How edits to an antibody Fv change its predicted binding to an AAA domain-containing protein

The target is an AAA domain-containing protein from Halobacteroidaceae, and the sequence used may be one domain of it.

Target sequence: MDKIGIDILIVGICASGKSSVVKRLNELGFKARACAQEHSCVKSFWAKLDPDVLVALDCSYDTIKERRNVQWGEKRIKVQKERLKDALENCDLYLKTDHLTLEETVDKIIEYLTSEGLIEGGESSIKGVG

Starting binder, an antibody Fv with chains VH and VL: VH: QVQLQESGPGLVAPSQSLSITCTVSGFSLTSYHVNWVRQPPGKGLEWLGMILFDGWTSYNSALKSRLSISKDNSKSQVFLKMNSLHTDDTARYYCAREDDYGFDYWGQGTTLTVSS VL: DIVLTQSPASLSASVGETVTITCRASGNVRKFFAWYQQKQGKSPQLLVYSASNLADGVPSRFSGSGSGTQYSLKINSLQPEDFGSYYCQHSYGKTDTFGGGTKLEIK

This is the structural model for those sequences.
Amino acid sequence: MDKIGIDILIVGICASGKSSVVKRLNELGFKARACAQEHSCVKSFWAKLDPDVLVALDCSYDTIKERRNVQWGEKRIKVQKERLKDALENCDLYLKTDHLTLEETVDKIIEYLTSEGLIEGGESSIKGVG
Amino acid sequence: QVQLQESGPGLVAPSQSLSITCTVSGFSLTSYHVNWVRQPPGKGLEWLGMILFDGWTSYNSALKSRLSISKDNSKSQVFLKMNSLHTDDTARYYCAREDDYGFDYWGQGTTLTVSS
Amino acid sequence: DIVLTQSPASLSASVGETVTITCRASGNVRKFFAWYQQKQGKSPQLLVYSASNLADGVPSRFSGSGSGTQYSLKINSLQPEDFGSYYCQHSYGKTDTFGGGTKLEIK
């Protein structure tokens, strides 16, 4: 099975990098999408989307402040994390992105998929057949 | 404090359309999902469809061509429409709030009879 | 589409007995699974959510269990107020379907 057959759902708090990760994964030929779970009072909203792989991205409050140049209070971040609680408990892969580049984050997702036998190892492009 | 109340026509002729309104209080429709469920006399529960907090809808595949669910967040109302009614559509119709993992609050239901 | 097969369809039991109702899902529902009680003439009421958590106000003689595709509801020391109908339900994915129901009657 190549990369196109796996439906990857990315969740995470604001500023965790999920939109950029989704974009890069799709450029590489994966089927990825983001889920606005951090804005849902229903903590199990992600489950309605029925993903093959659930990836949760996280980062510290200090990183959020730095990335957003923000005046957000800790209360807003606490609310988002509470809304993500079910996805965090049920995710297949959890990544803190504080000290990861976009490429490092994407590489860790690909490593996970390969190690679980969900994709073939080696080349990550569509033309790479193992 | 959370309440749901269904309001519908009661009696409708075959081939016509049904419109039922679910009026909610004690919660925001932008924060919870609402589901429609019916129960024919003496029979089990049948899920009809849902409208998610963000407006996305999904329906029972067997009834999908005849169903439409919509809502008005500002009026705290959810609407069920069903076209081309049959006598088999005679049932009690419920709306229910979906919280995490289940339907935690239900309306009392409203009975629809489809008869000439 | 995930189909729920609930059994038994009906059950006669005496006050004080222990009963078990089962529900099998045709696919993995990842514990997005609930049980409802419906007394005659009333709306359904949530008993169990997330497979094993009791809803507020539900007596401890009720318990839910299961994971993956197999789930059960157990009622210990059956009381007169427990007679009625019981429904399993899953809420994983794009549909929220019910099992066929179990009518629990006094023997």

The structures and the outcomes described here are all computed, not measured, so experiments could turn out differently. Residues are numbered sequentially along each chain.

What happens if the starting design takes VH S31D with VL R30K + Y92Q + G93F? VH S31, in CDR-H1, rests against the target's C41. In CDR-L1, VL R30 only grazes target W46, P51, N90 and D92. In CDR-L3, VL Y92 packs against target A47 and D50 and hydrogen-bonds to D50, while VL G93 pairs backbone to backbone with A47.

Prediction: the variant ranks worse, and the starting design remains the running best. The model places none of the four new residues with confidence, so no new contacts can be read. One inference is that phenylalanine adds bulk exactly where a glycine lets two backbones come close.

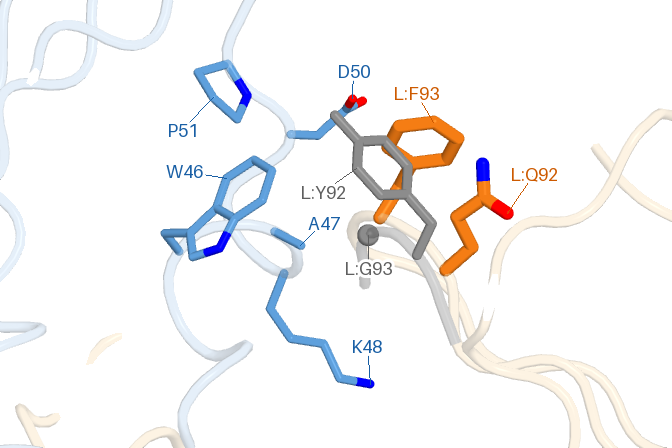
Close-up of VL G93F and Y92Q near target W46, A47, K48, D50 and P51, with the old side chains gray, the new ones orange and the target's residues blue. Only one of the repeated predictions is pictured each time, with dashes for its possible hydrogen bonds; the discussion ignores those that don't recur across predictions.

Would VH M50I + F53W with VL Y92E + D96E serve better? In CDR-H2, VH M50 packs on target K48, and VH F53 covers target S40 and F45. VL Y92 holds target A47 and D50 as before, and VL D96 forms a salt bridge with target K48.

Prediction: a loss against the running best, which is kept. The new side chains have no reliable placement. Y92E does put a negative charge where the tyrosine met the target's own negative D50, and repulsion there may contribute, though four edits share the result.

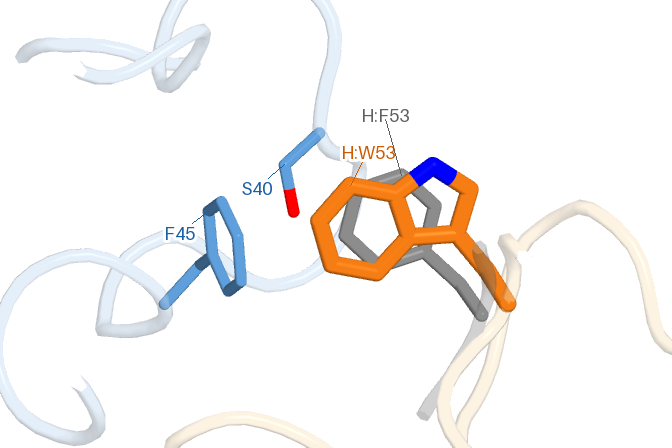
Close-up of VH F53W, laid onto the earlier design's position, near target S40 and F45.

Next, consider VH W56H with VL V29I + F32I + G93S. How much does each old residue do? VH W56 and VL V29 have no steady contact with the target. VL F32, in CDR-L1, packs on target W46 and A47, and VL G93 makes its backbone pairing with A47.

Prediction: the variant is less likely to bind, by the model, so the running best stands. Again the new contacts are unresolved. Isoleucine is greasy but has no aromatic ring, and losing the ring beside target W46 is a possible reason.

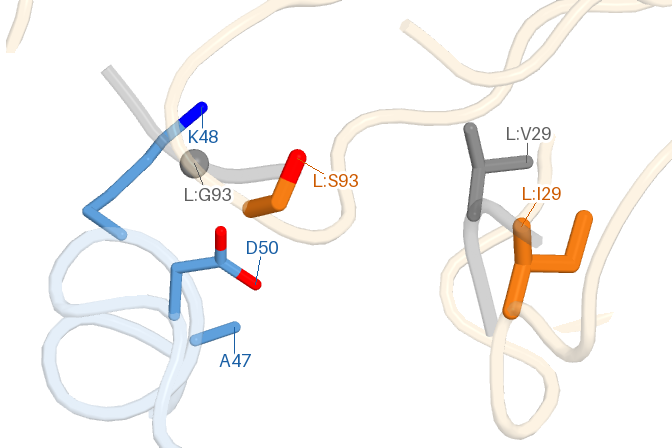
Close-up of VL G93S and V29I near target A47, K48 and D50.

What if the ring at VL 32 stays but gains a hydroxyl? This variant carries VL F32Y + R30E with VH Y32D + F53M. VL F32 packs on target W46 and A47, and VL R30 lightly touches W46, P51, N90 and D92. VH Y32 has slight contact with target V42, and VH F53 packs on S40 and F45.

Prediction: the edits together are expected to destabilize the complex, and nothing is carried forward. The model offers no dependable position for any of them. R30E brings a negative charge towards target D92, also negative, which may hurt; the result says little about F32Y by itself.

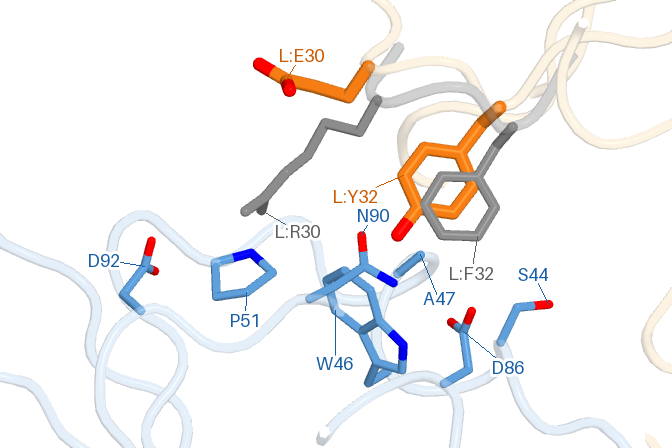
Close-up of VL F32Y and R30E, laid onto the earlier design's position, near target S44, W46, A47, P51, D86, N90 and D92.

Now two edits in VH: F53Y + Y101L. F53 lies over target S40 and F45. Y101, in CDR-H3, packs on target S44 and D86 and hydrogen-bonds to D86. Does adding a hydroxyl at one position and removing a phenol at the other help?

Prediction: this ranks worse than the running best, which is unchanged. With neither new side chain confidently placed, the contacts don't explain the result, and the two edits can't be separated.

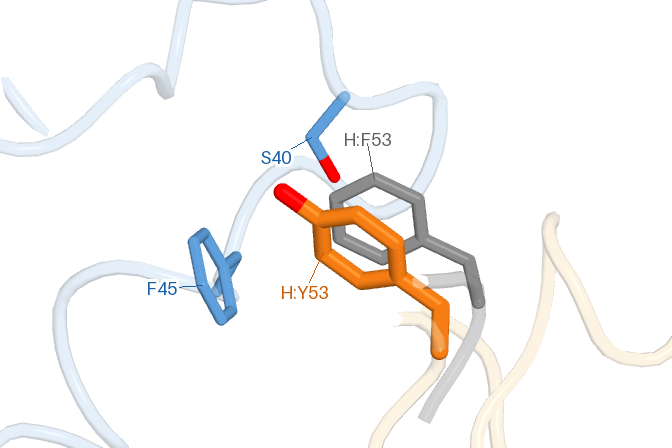
Close-up of VH F53Y near target S40 and F45.

Can a single methyl group matter? VL S91T swaps one small hydroxyl-bearing residue in CDR-L3 for a slightly larger one. S91 makes only marginal contact with target K48.

Prediction: a gain, and S91T joins the running best. The backbone of T91 now hydrogen-bonds to target K48. Because the bond comes from the backbone, the threonine side chain may help only indirectly, perhaps by favoring a suitable loop shape. This edit was made alone, so the gain belongs to it.

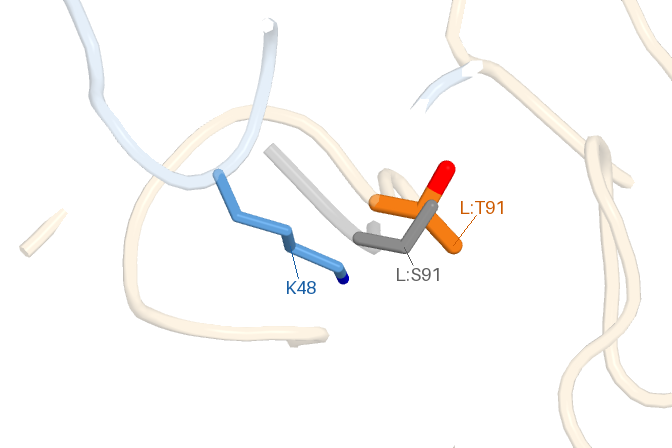
Close-up of VL S91T near target K48.

With T91 in place, what do VH S31L + H33F + Y101R and VL R30K do together? In this running best, VH S31 has slight contact with target C41 and V42, H33 packs on V42, and Y101 just reaches D86. VL R30 packs on target W46 and forms a salt bridge with D92.

Prediction: the variant is more likely to bind, by the model, and all four edits are carried forward. L31 packs on target C41 and pairs with it backbone to backbone. F33 spreads over V42, F45 and K48, and the unedited VH Y32 and F53 gain contact with C41 and H39. R101 has no steady contact, and K30 retains only a light touch on P51. More greasy surface in CDR-H1 is a likely reason, but no single edit can claim the gain.

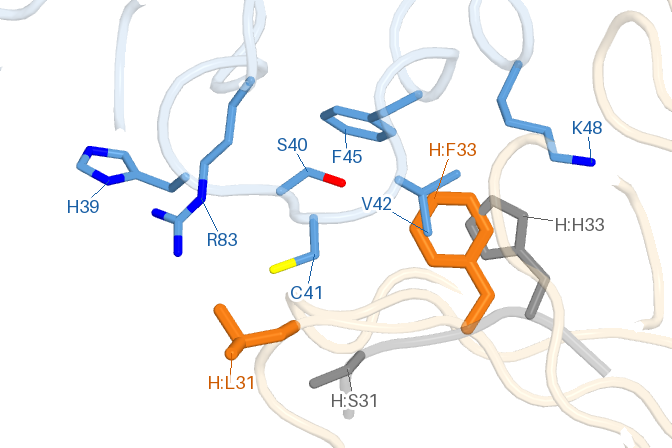
Close-up of VH H33F and S31L near target H39, S40, C41, V42, F45, K48 and R83.

How does VL respond to F32D + G93Q? In the running best, F32 packs on target S44, W46 and A47, and G93 keeps its backbone pairing with A47.

Prediction: a large loss, so both positions stay as they were. The model finds no trustworthy position for either new residue. Aspartate replaces an aromatic surface with a small charged group, a poor match for target W46 and a plausible part of the loss.

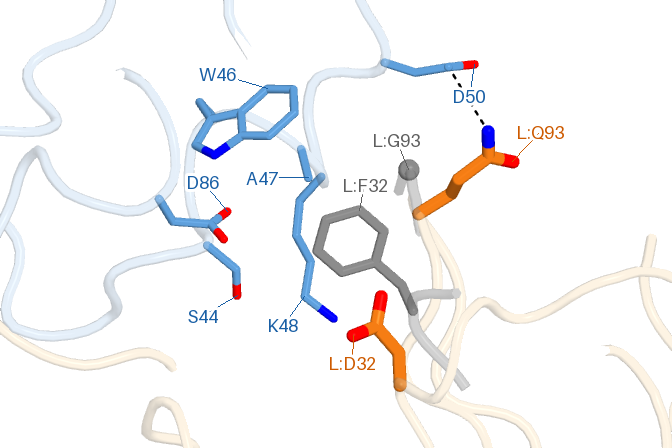
Close-up of VL G93Q and F32D near target S44, W46, A47, K48, D50 and D86.

What about VH L31I + F33E + D54G with VL F32E? VH L31 packs on and pairs with target C41, F33 covers V42, F45 and K48, and D54 barely reaches F45. VL F32 packs on target S44, W46 and A47.

Prediction: the variant is expected to destabilize the complex badly, and the running best stays. This time the binder shifts on the target. VL E32 finds a salt bridge with target K43, and VH W56 and S58 gain contacts, with F45 and L49 for the first and K48 for the second. But I31 and G54 hold nothing steadily, E33 keeps only V42, and VH E98 loses its salt bridge with K48. The new charge pair apparently doesn't repay the lost contacts.

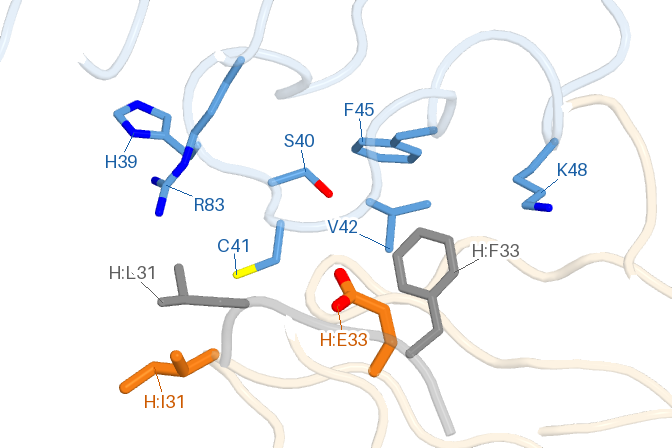
Close-up of VH F33E and L31I near target H39, S40, C41, V42, F45, K48 and R83.

If charge is left out, can other greasy side chains serve in CDR-H1? The edits are VH Y32M + F33V. Y32 packs on target C41, and F33 on V42, F45 and K48.

Prediction: this ranks far worse, and neither edit is kept. The new residues can't be placed with confidence. Valine is greasy but much smaller than phenylalanine, so it may cover too little of the target.

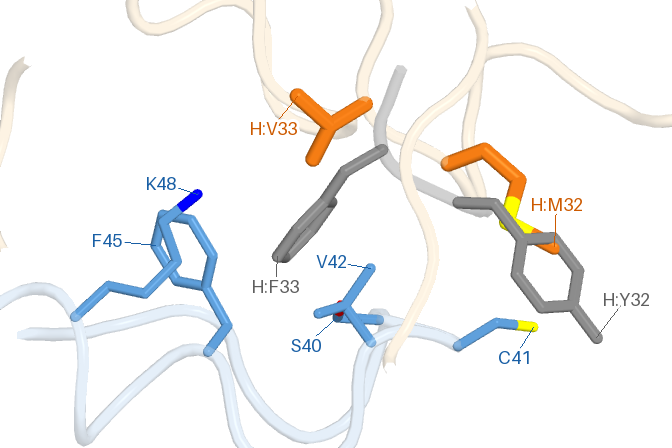
Close-up of VH F33V and Y32M near target S40, C41, V42, F45 and K48.

What does VL G93W do on its own? G93 offers no side chain; its contribution is the backbone pairing with target A47.

Prediction: a large loss, due to this one edit, so G93 remains. W93 packs on target D50, but the pairing with A47 is gone. The likely reason is size: a bulky ring gains one contact at the cost of the close backbone approach.

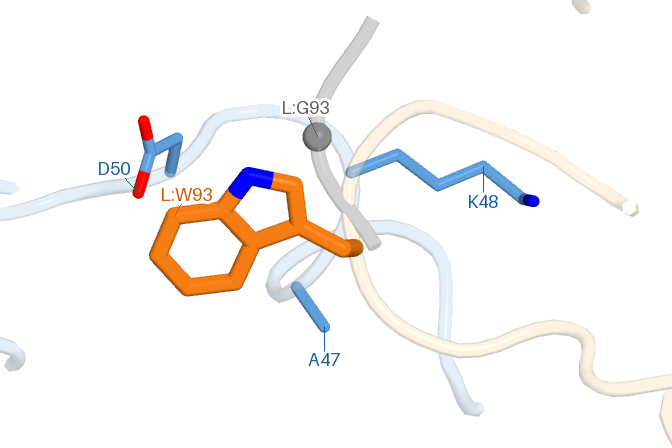
Close-up of VL G93W near target A47, K48 and D50.

And VH L52E, also alone? L52, in CDR-H2, packs on target F45 and K48. Glutamate could in principle attract the lysine, but it would also set a charge beside the phenylalanine.

Prediction: the variant is far less likely to bind, by the model, and L52 is retained. The glutamate has no confident position. Since nothing else changed, the loss is the edit's own, and it suggests that a greasy side chain matters more here than a charge opposite K48.

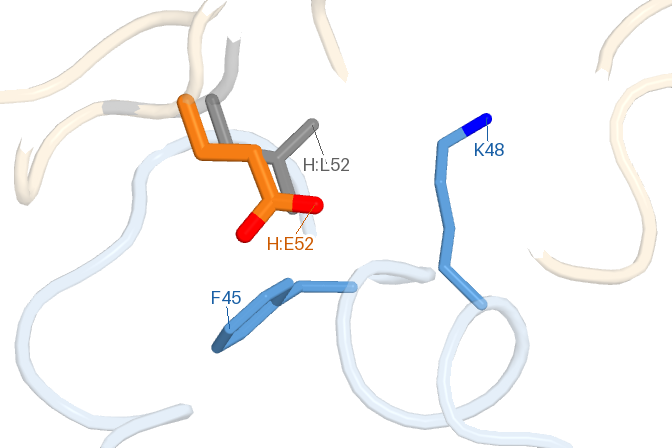
Close-up of VH L52E near target F45 and K48.

Could more polar side chains hold the same ground? This variant combines VH Y32M + M50Q + F53Q with VL G93Q. VH Y32 packs on target C41, M50 on K48, and F53 on H39, S40 and F45. VL G93 pairs with target A47.

Prediction: much worse than the running best, which is kept. Many VH contacts survive: M32 still packs on C41, Q50 on K48, and Q53 on S40 and F45, with a hydrogen bond to S40. The VL side suffers, as Q93 loses the A47 pairing, F32 loses its contact with A47, and Y92 lets go of D50. Those losses are the likeliest reason, though four edits are involved.

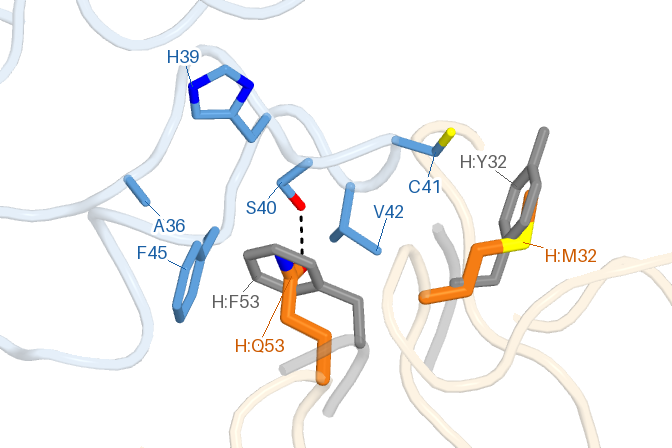
Close-up of VH F53Q and Y32M near target A36, H39, S40, C41, V42 and F45.

What if VH 33 returns to histidine, its starting residue, while VL takes F33L? The edits are VH F33H + VL F33L. VH F33 packs on target V42, F45 and K48; VL F33 has no steady contact with the target.

Prediction: a loss, and both phenylalanines stay. VH H33 keeps only V42, and the neighboring VH F53 loses H39. VL L33 touches nothing steadily. The smaller, more polar histidine probably covers less greasy surface, though the VL edit may also play a part.

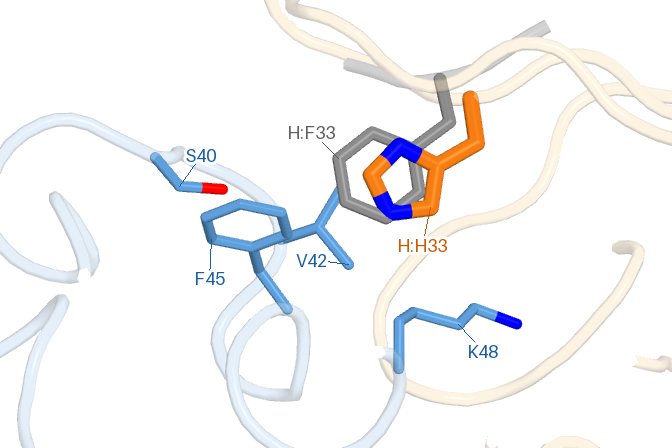
Close-up of VH F33H near target S40, V42, F45 and K48.

How do VH L52R + F53Y + D100T and VL F32L fare together? VH L52 packs on target F45 and K48, F53 on H39, S40 and F45, and D100, in CDR-H3, on K43. VL F32 packs on target S44, W46 and A47.

Prediction: the complex is expected to be strongly destabilized, and the running best is unchanged. No new side chain has a dependable position. L52R sets a positive charge near target K48, also positive, so repulsion is one possible cause among four edits.

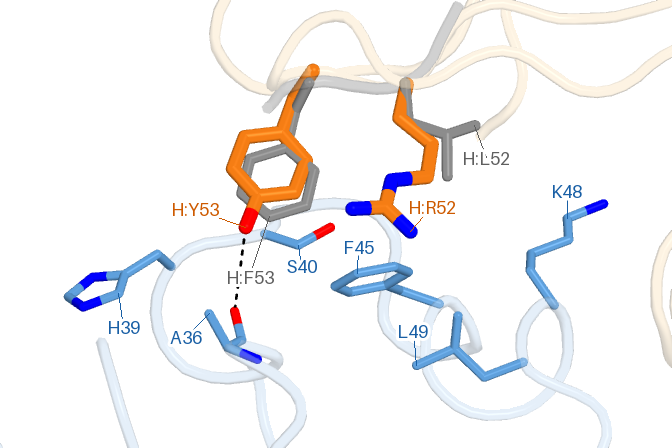
Close-up of VH F53Y and L52R near target A36, H39, S40, F45, K48 and L49.

Now take VH D100E + VL F32Y. The first keeps the negative charge and lengthens the side chain; the second keeps the ring and adds a hydroxyl. VH D100 packs on target K43, and VL F32 on S44, W46 and A47.

Prediction: a gain, and both edits enter the running best. E100 still packs on K43. VL Y32 keeps all the old contacts and adds packing and a hydrogen bond with target D86, which probably helps. The same VL edit sat in a losing variant earlier, with different partners, so its value may depend on what surrounds it.

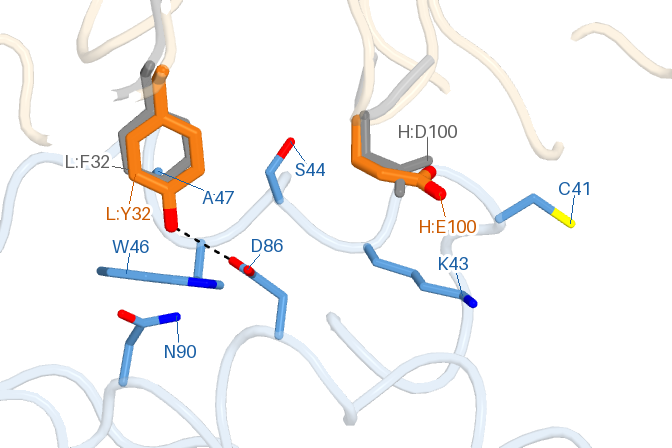
Close-up of VL F32Y and VH D100E near target C41, K43, S44, W46, A47, D86 and N90.

Finally, can CDR-H1 take VH Y32R + F33N? Y32 packs on target C41, and F33 on V42, F45 and K48.

Prediction: this ranks far worse, and the running best holds. Neither new residue is confidently placed. Asparagine is small and polar, so it likely can't replace the greasy cover of F33, but the share owed to Y32R is unknown.

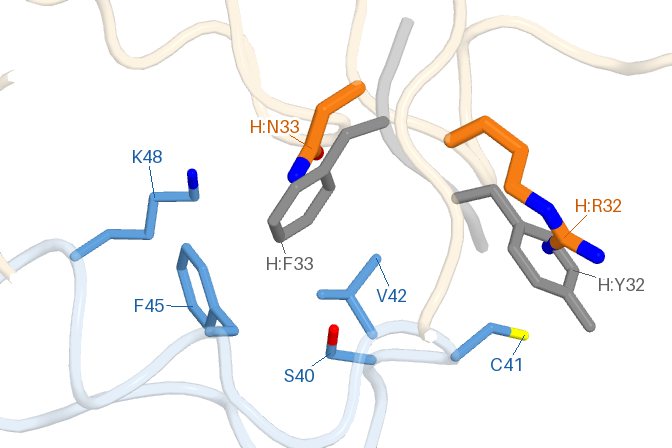
Close-up of VH F33N and Y32R near target S40, C41, V42, F45 and K48.

The overall best is therefore the variant that added VH D100E and VL F32Y to the earlier gains. It differs from the start by VH S31L + H33F + D100E + Y101R and VL R30K + F32Y + S91T. It ranks far better than the start, and its modelled interface is held with moderate confidence.

Final sequence: VH: QVQLQESGPGLVAPSQSLSITCTVSGFSLTLYFVNWVRQPPGKGLEWLGMILFDGWTSYNSALKSRLSISKDNSKSQVFLKMNSLHTDDTARYYCAREDERGFDYWGQGTTLTVSS VL: DIVLTQSPASLSASVGETVTITCRASGNVKKYFAWYQQKQGKSPQLLVYSASNLADGVPSRFSGSGSGTQYSLKINSLQPEDFGSYYCQHTYGKTDTFGGGTKLEIK

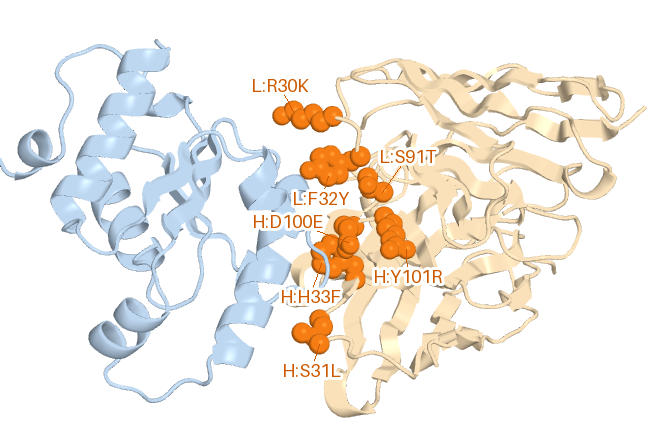
The whole final complex, with the target pale blue, the binder pale orange, and the side chains that differ from the start shown as orange spheres.

What, then, does this target want from a binder? The predictions favor a greasy VH surface over target C41, V42 and F45. L31 and F33 belong to the gain in CDR-H1, and every later replacement of F33, by glutamate, valine, histidine or asparagine, comes with a loss, though always beside another edit. L52 should stay greasy: glutamate alone is strongly disfavored. F53 is best left as it is, since tryptophan, methionine, tyrosine and glutamine all appear in losing variants, again never alone.

On the VL side, the predictions favor an aromatic residue at position 32 near target W46 and A47, with tyrosine adding a bond to D86 in the final design. Isoleucine, leucine, aspartate and glutamate there all sit in losing variants. G93 should stay glycine so its backbone can pair with target A47; tryptophan alone costs a great deal, and phenylalanine, serine and glutamine fare no better in company. T91 is a clear single gain, and Y92 is worth keeping for its contacts with A47 and D50.

Charge has its place too. VH E98 and VL D96 form salt bridges with target K48, and VH E100 sits against K43, so negative side chains suit those spots. What to avoid is charge in the greasy patches, bulk at VL 93, and negative groups close to target D50.